The difficulty with this site is that it asks for two kinds of chemistry at once. The target, SseB protein N-terminal domain-containing protein from Nocardiopsaceae, offers an exposed strand whose backbone can pair with a partner strand. Around it lie greasy patches rich in proline, leucine and valine, broken up by charged residues such as Asp74, Arg102 and Glu105. A binder must cover the grease without stranding the charges.

Target sequence: MSNSDATPQNSEPESGAQSADFPVNEVEQALQEALDQSGEQSSPDPGPVSAFITALREGQVWVPLPQGSGTQDDGSVALPTLELEGSPFIPAFTSEQQLGLRSAELPYTVLATRELAEAMPDGVGLALNPGNSASVPIYPDTVSVLSQ

The starting design is a 64-residue minibinder. Its strand 1 pairs with the target strand, and its two helices lie across the neighbouring patches.

Starting design: QKKLKIKLRTFSLNGEEEGFSDEEFQKAMKPFLEDIMKGEMTWEEVIKKNKKLIKLMQEIAKNA

Predicted structure:
């Protein structure tokens, strides 16, 4: 029996959600350490960055689903991109809380990062937490490390 | 398993793409796009602040 489509979640998040709800999971803990190191050191250690990549690869992301996206009649999944620096980037959030900072009412799907990275076309990147302070681009040439 | 379960298609939020009505697209996505562009940190600020992190990720990817 094949599993059905990604389950959209239209439930409101807890009231009173604040920007202080970060980190809330292992991916965000590793991201915070990588971001903090980058701001404090002139020669940051690759260790925290490698740990973030590993955590992200093993984790999941929240991808917004505007109307018309998501599972299509032919079984494919349509995901949005933003054109940034002349290249397409899929917006992906590291938690429901981070997505909620940009849109409390937009539906989303949760995707395993490895599976998303394996399915992404060449030349497409990930924009993590776009619009938020805990944001980082994953450029198209870096996405392959997330499918390993 | 190595099987890909997802056939992925992409569509641009800030381009002219087929499949969306203007009214429904504007209701759902325009505020989201505007908020991303004017949020806590712009894309340009993110890139500038995190140049070293971005470069390290790219180097790790090249060596993996």
């Amino acid at each position: 029996m094949s599993n059905s489509d990604a389950t959209p979640q239209n439930s409101e998040p807890e009231s009173g959600a604040q920007s202080a709800d970060f980190p809330v999971n292992e991916v965000e803990q590793a991201l915070q350490e990588a971001l903090d190191q980058s701001g404090e050191q002139s020669s940051p250690d690759p260790g925290p960055v490698s740990a973030f990549i590993t955590a992200l690869r093993e984790g999941q992301v929240w991808v917004p689903l505007p109307q018309g996206s998501g599972t299509q009649d032919d079984g494919s999944v349509a995901l949005p991109t933003l054109e940034l620096e002349g290249s397409p980037f899929i917006p992906a959030f590291t938690s429901e809380q981070q997505l909620g900072l940009r849109s409390a009412e937009l539906p989303y799907t949760v995707l395993a990062t490895r599976e998303l990275a394996e399915a992404m076309p060449d030349g497409v990147g990930l924009a993590l937490n776009p619009g938020n302070s805990a944001s980082v681009p994953i450029y198209p040439d870096t996405v392959s490390v997330l499918s390993q | 398993q190595k099987k890909l379960k997802i056939k992925l298609r992409t569509f641009s939020l800030n381009g002219e793409e087929e499949g969306f009505s203007d009214e429904e697209f504007q209701k759902a996505m325009k505020p989201f796009l505007e908020d991303i562009m004017k949020g806590e940190m712009t894309w340009e600020e993110v890139i500038k602040k995190n140049k070293k992190l971005i470069k390290l990720m790219q180097e790790i990817a090249k060596n993996a």

Structures and outcomes alike are computed by a prediction model, not measured in an assay, so whether any of these designs really binds is unknown.

## Step 1: positions 53 and 58

Does p.Leu53Gln/p.Gln58Glu weaken or strengthen binding to the target? It is predicted to strengthen it, so both replacements carry forward.

Both positions are on the binder's helix 2. Leu53 packs against target Ala34, Leu35, Val49 and Val136. Gln53 keeps Leu35 and Val49, and its side chain hydrogen-bonds to Ser38 and to the backbone of Ala34 and Leu35. Glu58 packs on Tyr139 and hydrogen-bonds to Thr142, though it sits near the like charge of Asp141. Perhaps Gln53 satisfies polar groups that leucine cannot, but the pair was tried together, so neither earns sole credit.

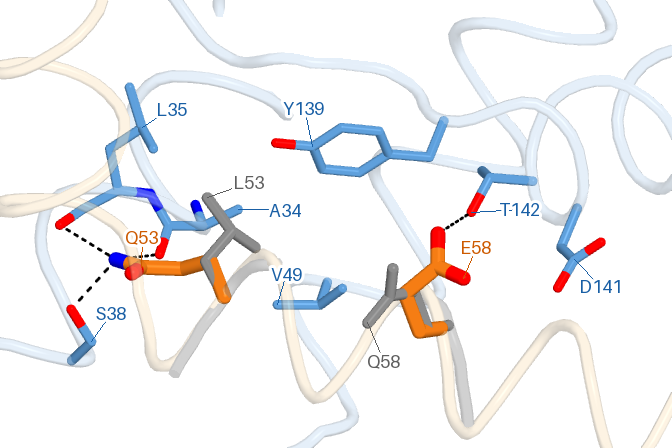
p.Leu53Gln/p.Gln58Glu, with the old side chains in gray, the new ones in orange and target residues, including Ala34, Leu35, Ser38 and Thr142, in blue. Dashes in these pictures mark polar contacts in a single prediction; the discussion ignores those that don't recur across predictions.

## Step 2: positions 7 and 12

How would p.Lys7Met/p.Ser12Gly change the binder's engagement with the target? The prediction leaves it about unchanged, and the best design so far stays as it was.

On strand 1, Lys7 forms a salt bridge with target Asp74. Met7 gives that up but packs on Gln72 and Ala78, while the backbone pairing with Val77 and Leu79 survives. In the following loop, Ser12 loses its hydrogen bond to Glu83 when it becomes glycine. The new packing may offset the lost polar contacts.

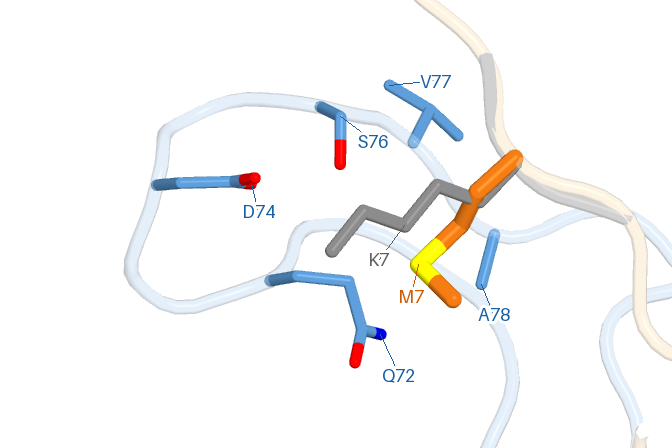
p.Lys7Met beside target residues Gln72, Asp74, Ser76, Val77 and Ala78.

## Step 3: positions 35 and 54

How would binding to the target shift if the binder took on p.Asp35Asn/p.Ile54Ala? It would probably weaken, and by a large margin, so neither replacement is kept.

Asp35, on helix 1, makes a salt bridge with target Arg102. Asn35 loses it, yet still packs there, and its side chain hydrogen-bonds to Arg102's backbone. On helix 2, Ala54 still touches Pro137 and Tyr139, as Ile54 did. The smaller alanine may fill that greasy spot less well, but the contacts don't really explain so large a drop, or say which replacement is behind it.

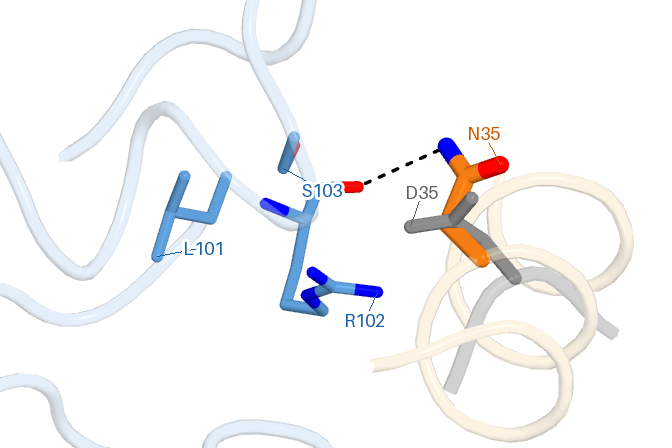
p.Asp35Asn beside target residues Leu101, Arg102 and Ser103.

## Step 4: position 35 again

Is p.Asp35Ser harmful or helpful? Helpful, apparently: predicted binding improves, and Ser35 joins the best design so far.

Like Asn35, Ser35 gives up the salt bridge with target Arg102 while its side chain hydrogen-bonds to that residue's backbone. So losing the salt bridge cannot by itself account for the drop in step 3. Here the binder's Phe32 and Ile36 both come to pack on Arg102, although Met29 lets go of Leu82. A small polar side chain may leave its neighbours room to close in.

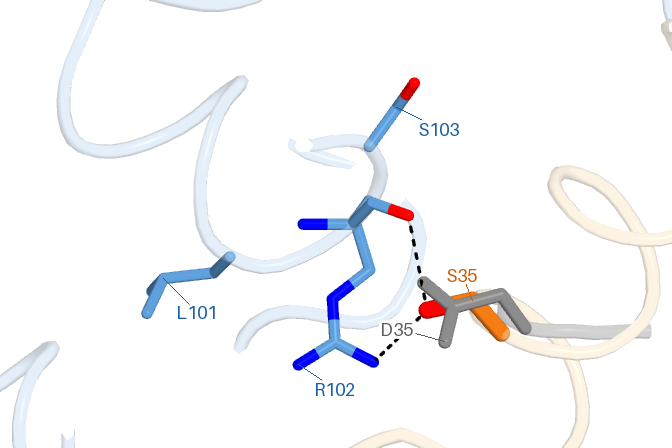
p.Asp35Ser beside target residues Leu101, Arg102 and Ser103.

## Step 5: positions 9 and 31

The p.Arg9Leu/p.Pro31Lys variant and the best design so far bind the target about equally: true or false? False; the variant is predicted to bind better, and both replacements carry forward.

On strand 1, Arg9's side chain hydrogen-bonds to the backbone of target Gly68. Leu9 gives that up and packs on Ser69 and Ala78, with the strand pairing to Leu79 and Thr81 intact. On helix 1, Pro31 has no lasting contact, whereas Lys31 forms a salt bridge with Glu105. That pairing of opposite charges plausibly helps, but the two replacements cannot be separated.

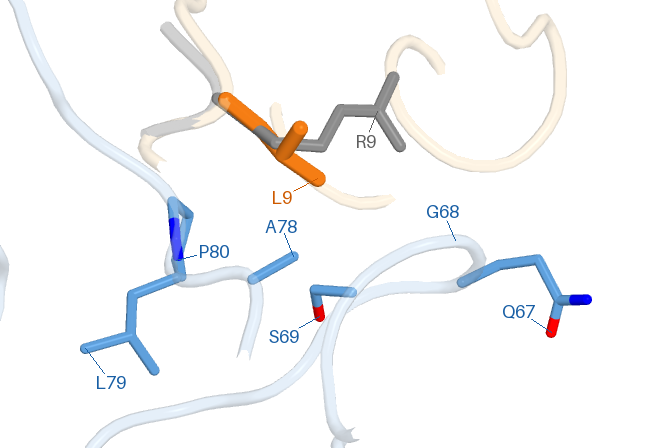
p.Arg9Leu beside target residues Gln67, Gly68, Ser69, Ala78, Leu79 and Pro80.

## Step 6: position 5

How is binding affected by p.Lys5Arg? It isn't, really: the prediction comes out about the same, and Lys5 stays.

Lys5, on strand 1, packs on target Ser76 and pairs through its backbone with Val77. Arg5 keeps both contacts and adds a side-chain hydrogen bond to the backbone of Asp74. Since both side chains are long and positively charged, the swap may simply change too little to matter.

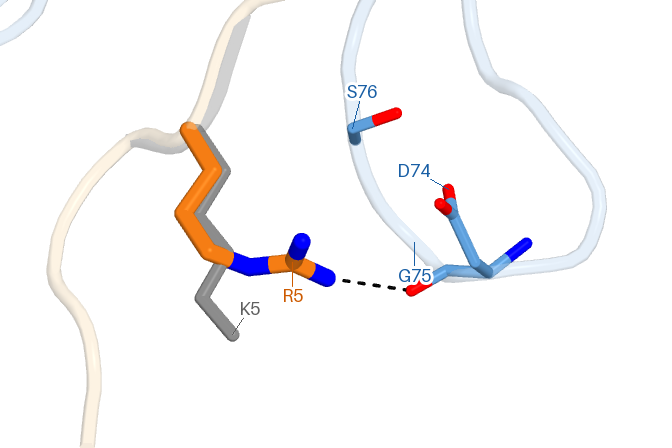
p.Lys5Arg beside target residues Asp74, Gly75 and Ser76.

## Step 7: positions 4 and 36

Does p.Leu4Tyr/p.Ile36Val weaken or strengthen binding to the target? It is predicted to weaken it greatly, and the best design so far is unchanged.

Leu4, just before strand 1, packs on target Val77, Glu115 and Ala119. Ile36, on helix 1, packs on Pro130 and Gly131. With both replaced, the model no longer places the binder reliably, so there are no new contacts to trust. Tyrosine is bulkier and more polar than leucine and may fit poorly, but valine's part cannot be ruled out.

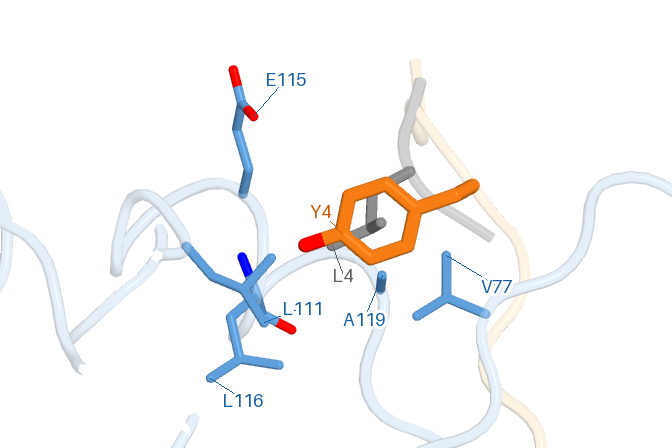
p.Leu4Tyr beside target residues Val77, Leu111, Glu115, Leu116 and Ala119.

## Step 8: positions 33 and 56

How would p.Leu33Val/p.Leu56Ile change the binder's engagement with the target? It weakens it severely, by prediction, and both leucines stay.

Leu33, on helix 1, only grazes target Leu82. Leu56, on helix 2, packs on Pro44, Pro46 and Val49. Again the variant has no trustworthy placement. Both newcomers are still greasy, so hydrophobic character alone evidently isn't enough; side-chain shape may matter, at one position or both.

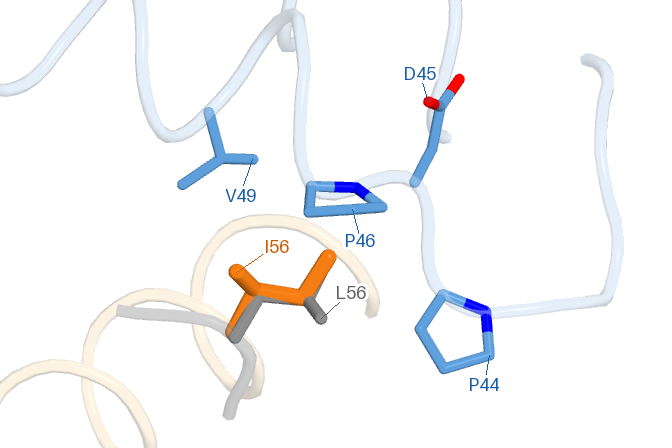
p.Leu56Ile beside target residues Pro44, Asp45, Pro46 and Val49.

## Step 9: position 40

How would binding to the target shift if the binder took on p.Glu40Asn? It would likely weaken a great deal, so Glu40 is retained.

Glu40 sits in the loop between the helices. Its backbone pairs with that of target Gly131, its side chain hydrogen-bonds to the backbone of Ser133, and it packs on Asn132 and Ser133. The asparagine variant has no dependable pose. Being shorter and uncharged, asparagine may not replace what glutamate does here.

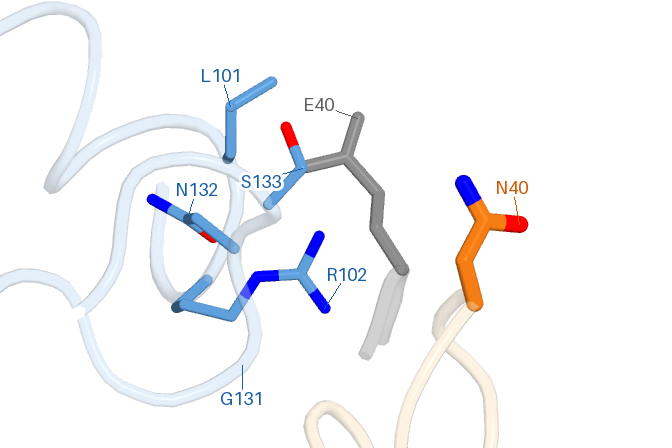
p.Glu40Asn, laid onto the earlier design's pose, beside target residues Leu101, Arg102, Gly131, Asn132 and Ser133.

## Step 10: position 51

Is p.Lys51Pro harmful or helpful? Harmful, apparently, and by a wide predicted margin; Lys51 stays.

Neither residue has a lasting contact with the target, so the cause probably lies within the binder. Position 51 is inside helix 2, and proline tends to disrupt helices. The effects reach helix 1, where Glu24, Phe25 and Ala28 lose their packing on target Gln67, Pro80 and Pro66 respectively.

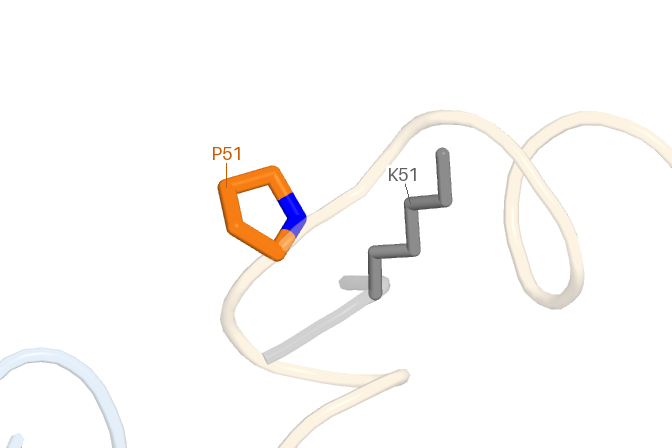
p.Lys51Pro, with the old binder laid onto the new pose and no target residue close enough to be drawn.

## Step 11: positions 41 and 58

The p.Met41Glu/p.Glu58Lys variant and the best design so far bind the target about equally: true or false? False; the variant is predicted to bind worse, and neither replacement is kept.

In the loop, Glu41 still packs on target Ser133 but loses Met41's backbone pairing with Gly131. On helix 2, Lys58 removes the like charge near Asp141, yet it also loses the hydrogen bond to Thr142. Trp43 drops its contact with Pro130 as well. Easing the repulsion evidently doesn't repay these combined losses.

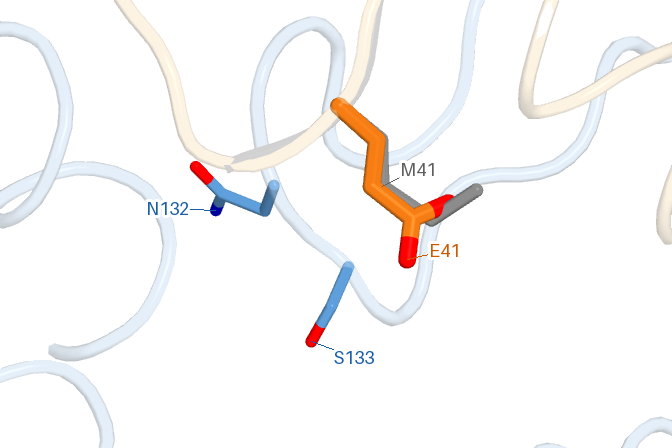
p.Met41Glu beside target residues Asn132 and Ser133.

## Step 12: positions 7 and 31

How is binding affected by p.Lys7Glu/p.Lys31Arg? Negatively, the prediction says, so both lysines remain.

Glu7 trades a salt bridge with target Asp74 for a like charge beside it, though the strand pairing holds. Arg31 keeps the positive charge but not the salt bridge with Glu105. Repulsion at Asp74 is a likely contributor, but the paired replacements leave its share open.

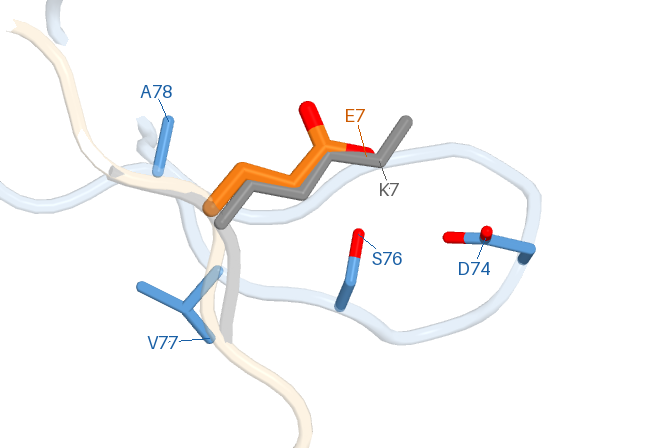
p.Lys7Glu beside target residues Asp74, Ser76, Val77 and Ala78.

## Step 13: position 32

Does p.Phe32Ser weaken or strengthen binding to the target? It is predicted to weaken it greatly, and Phe32 stays.

From helix 1, Phe32 packs on target Pro64, Pro91, Phe93, Arg102 and Leu106. Ser32 does little more than brush Pro66. A small polar side chain probably cannot fill the greasy space that the aromatic ring occupies.

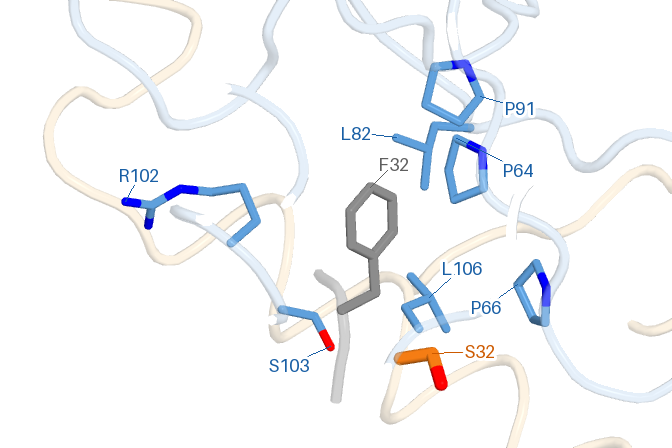
p.Phe32Ser beside target residues including Pro64, Pro91, Arg102 and Leu106.

## Step 14: positions 8 and 9

How would p.Leu8Asp/p.Leu9Phe change the binder's engagement with the target? It weakens it drastically, by prediction, and both leucines stay.

Leu8 packs on target Thr81, Ile90, Pro121 and Val124; Asp8 has no lasting contact. Phe9 loses Leu9's strand pairing and only skims Val77. The whole binder shifts. A charge facing a greasy pocket is a plausible cause, but Phe9 may contribute.

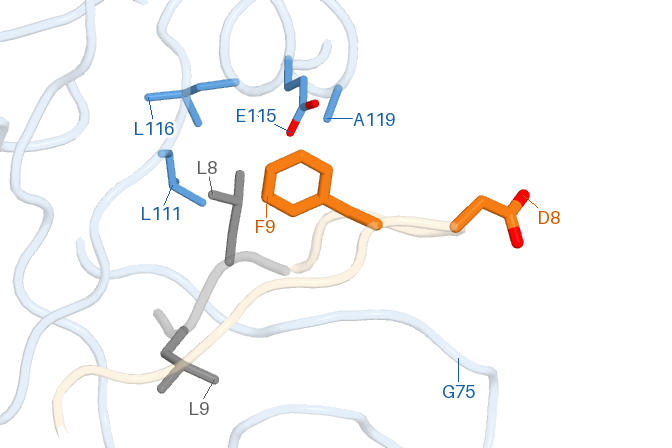
p.Leu8Asp/p.Leu9Phe, with the old binder laid onto the new pose, beside target residues Gly75, Leu111, Glu115, Leu116 and Ala119.

## Step 15: position 7 once more

How would binding to the target shift if the binder took on p.Lys7Arg? It would probably weaken, so Lys7 stays.

Arg7 keeps the backbone pairing with target Val77 and Leu79 and the packing on Ala78, but loses the salt bridge with Asp74 and the contact with Ser76. Lys31's salt bridge with Glu105 goes too. As the charge is unchanged, arginine's different size and shape may be what suits this spot less.

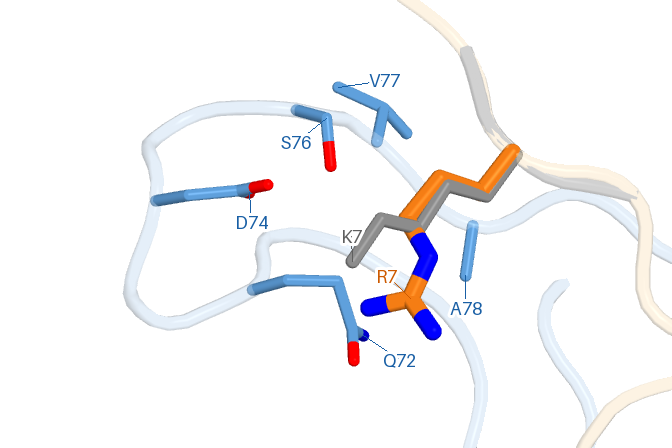
p.Lys7Arg beside target residues Gln72, Asp74, Ser76, Val77 and Ala78.

## Step 16: positions 9 and 17

Is p.Leu9Arg/p.Glu17Pro harmful or helpful? Harmful, apparently, with a large predicted loss; neither is kept.

Arg9 hydrogen-bonds to target Gln72, but its backbone now pairs with Val77 and Leu79 instead of Leu79 and Thr81. Leu4 loses Val77 and Ala119. Position 17, in a loop, touches nothing lasting before or after. The strand's changed pairing may underlie the loss, though what each replacement contributes is unclear.

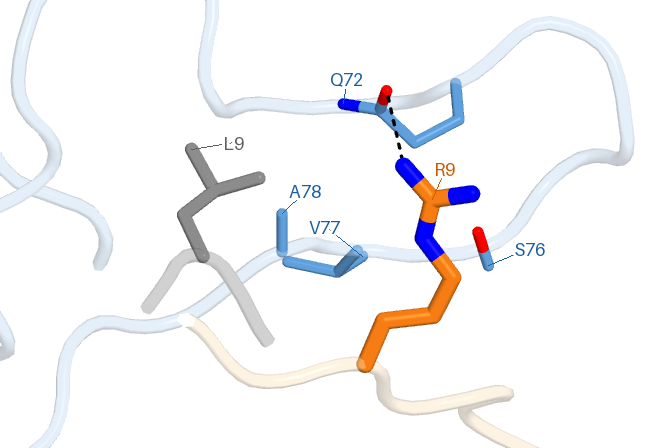
p.Leu9Arg, with the old binder laid onto the new pose, beside target residues Gln72, Ser76, Val77 and Ala78.

## The best design overall

The design reached at step 5 remains the best. It carries p.Arg9Leu/p.Pro31Lys/p.Asp35Ser/p.Leu53Gln/p.Gln58Glu and is predicted to bind far better than the start.

Final design: QKKLKIKLLTFSLNGEEEGFSDEEFQKAMKKFLESIMKGEMTWEEVIKKNKKQIKLMEEIAKNA

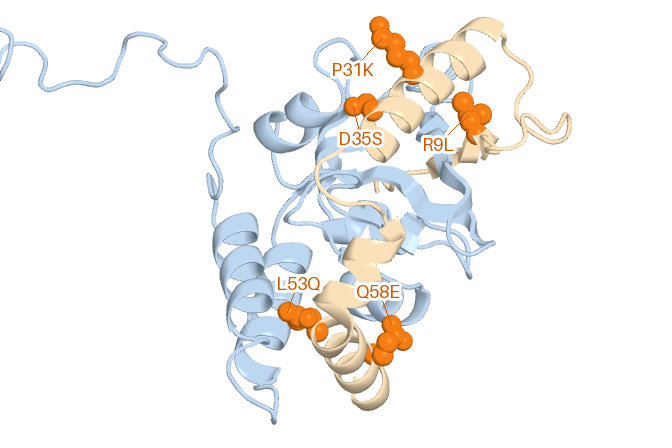
The whole final complex, with the target in pale blue, the binder in pale orange and the side chains that differ from the start as orange spheres.

## What this target wants from a binder

The predictions favor a strand that pairs with the target's residues 77 to 81 and carries leucines at 8 and 9, though both were only tested alongside other replacements. Position 7 favors lysine near Asp74: arginine alone does worse, glutamate does worse in a pair, and methionine held even in another. Position 5 accepts lysine or arginine.

On helix 1, Phe32 is the clearest greasy anchor, and Ser35 suits Arg102. Lys31 probably helps by meeting Glu105. Between the helices, Glu40 looks hard to replace. On helix 2, Gln53 and Glu58 arrived together and are favored as a pair, while Leu56 is best left alone, as are Leu4 and Ile36, with the doubt that paired replacements bring.

What to avoid is a proline within helix 2, a small polar residue in place of Phe32 and, more tentatively, negative charge at position 7 or 8.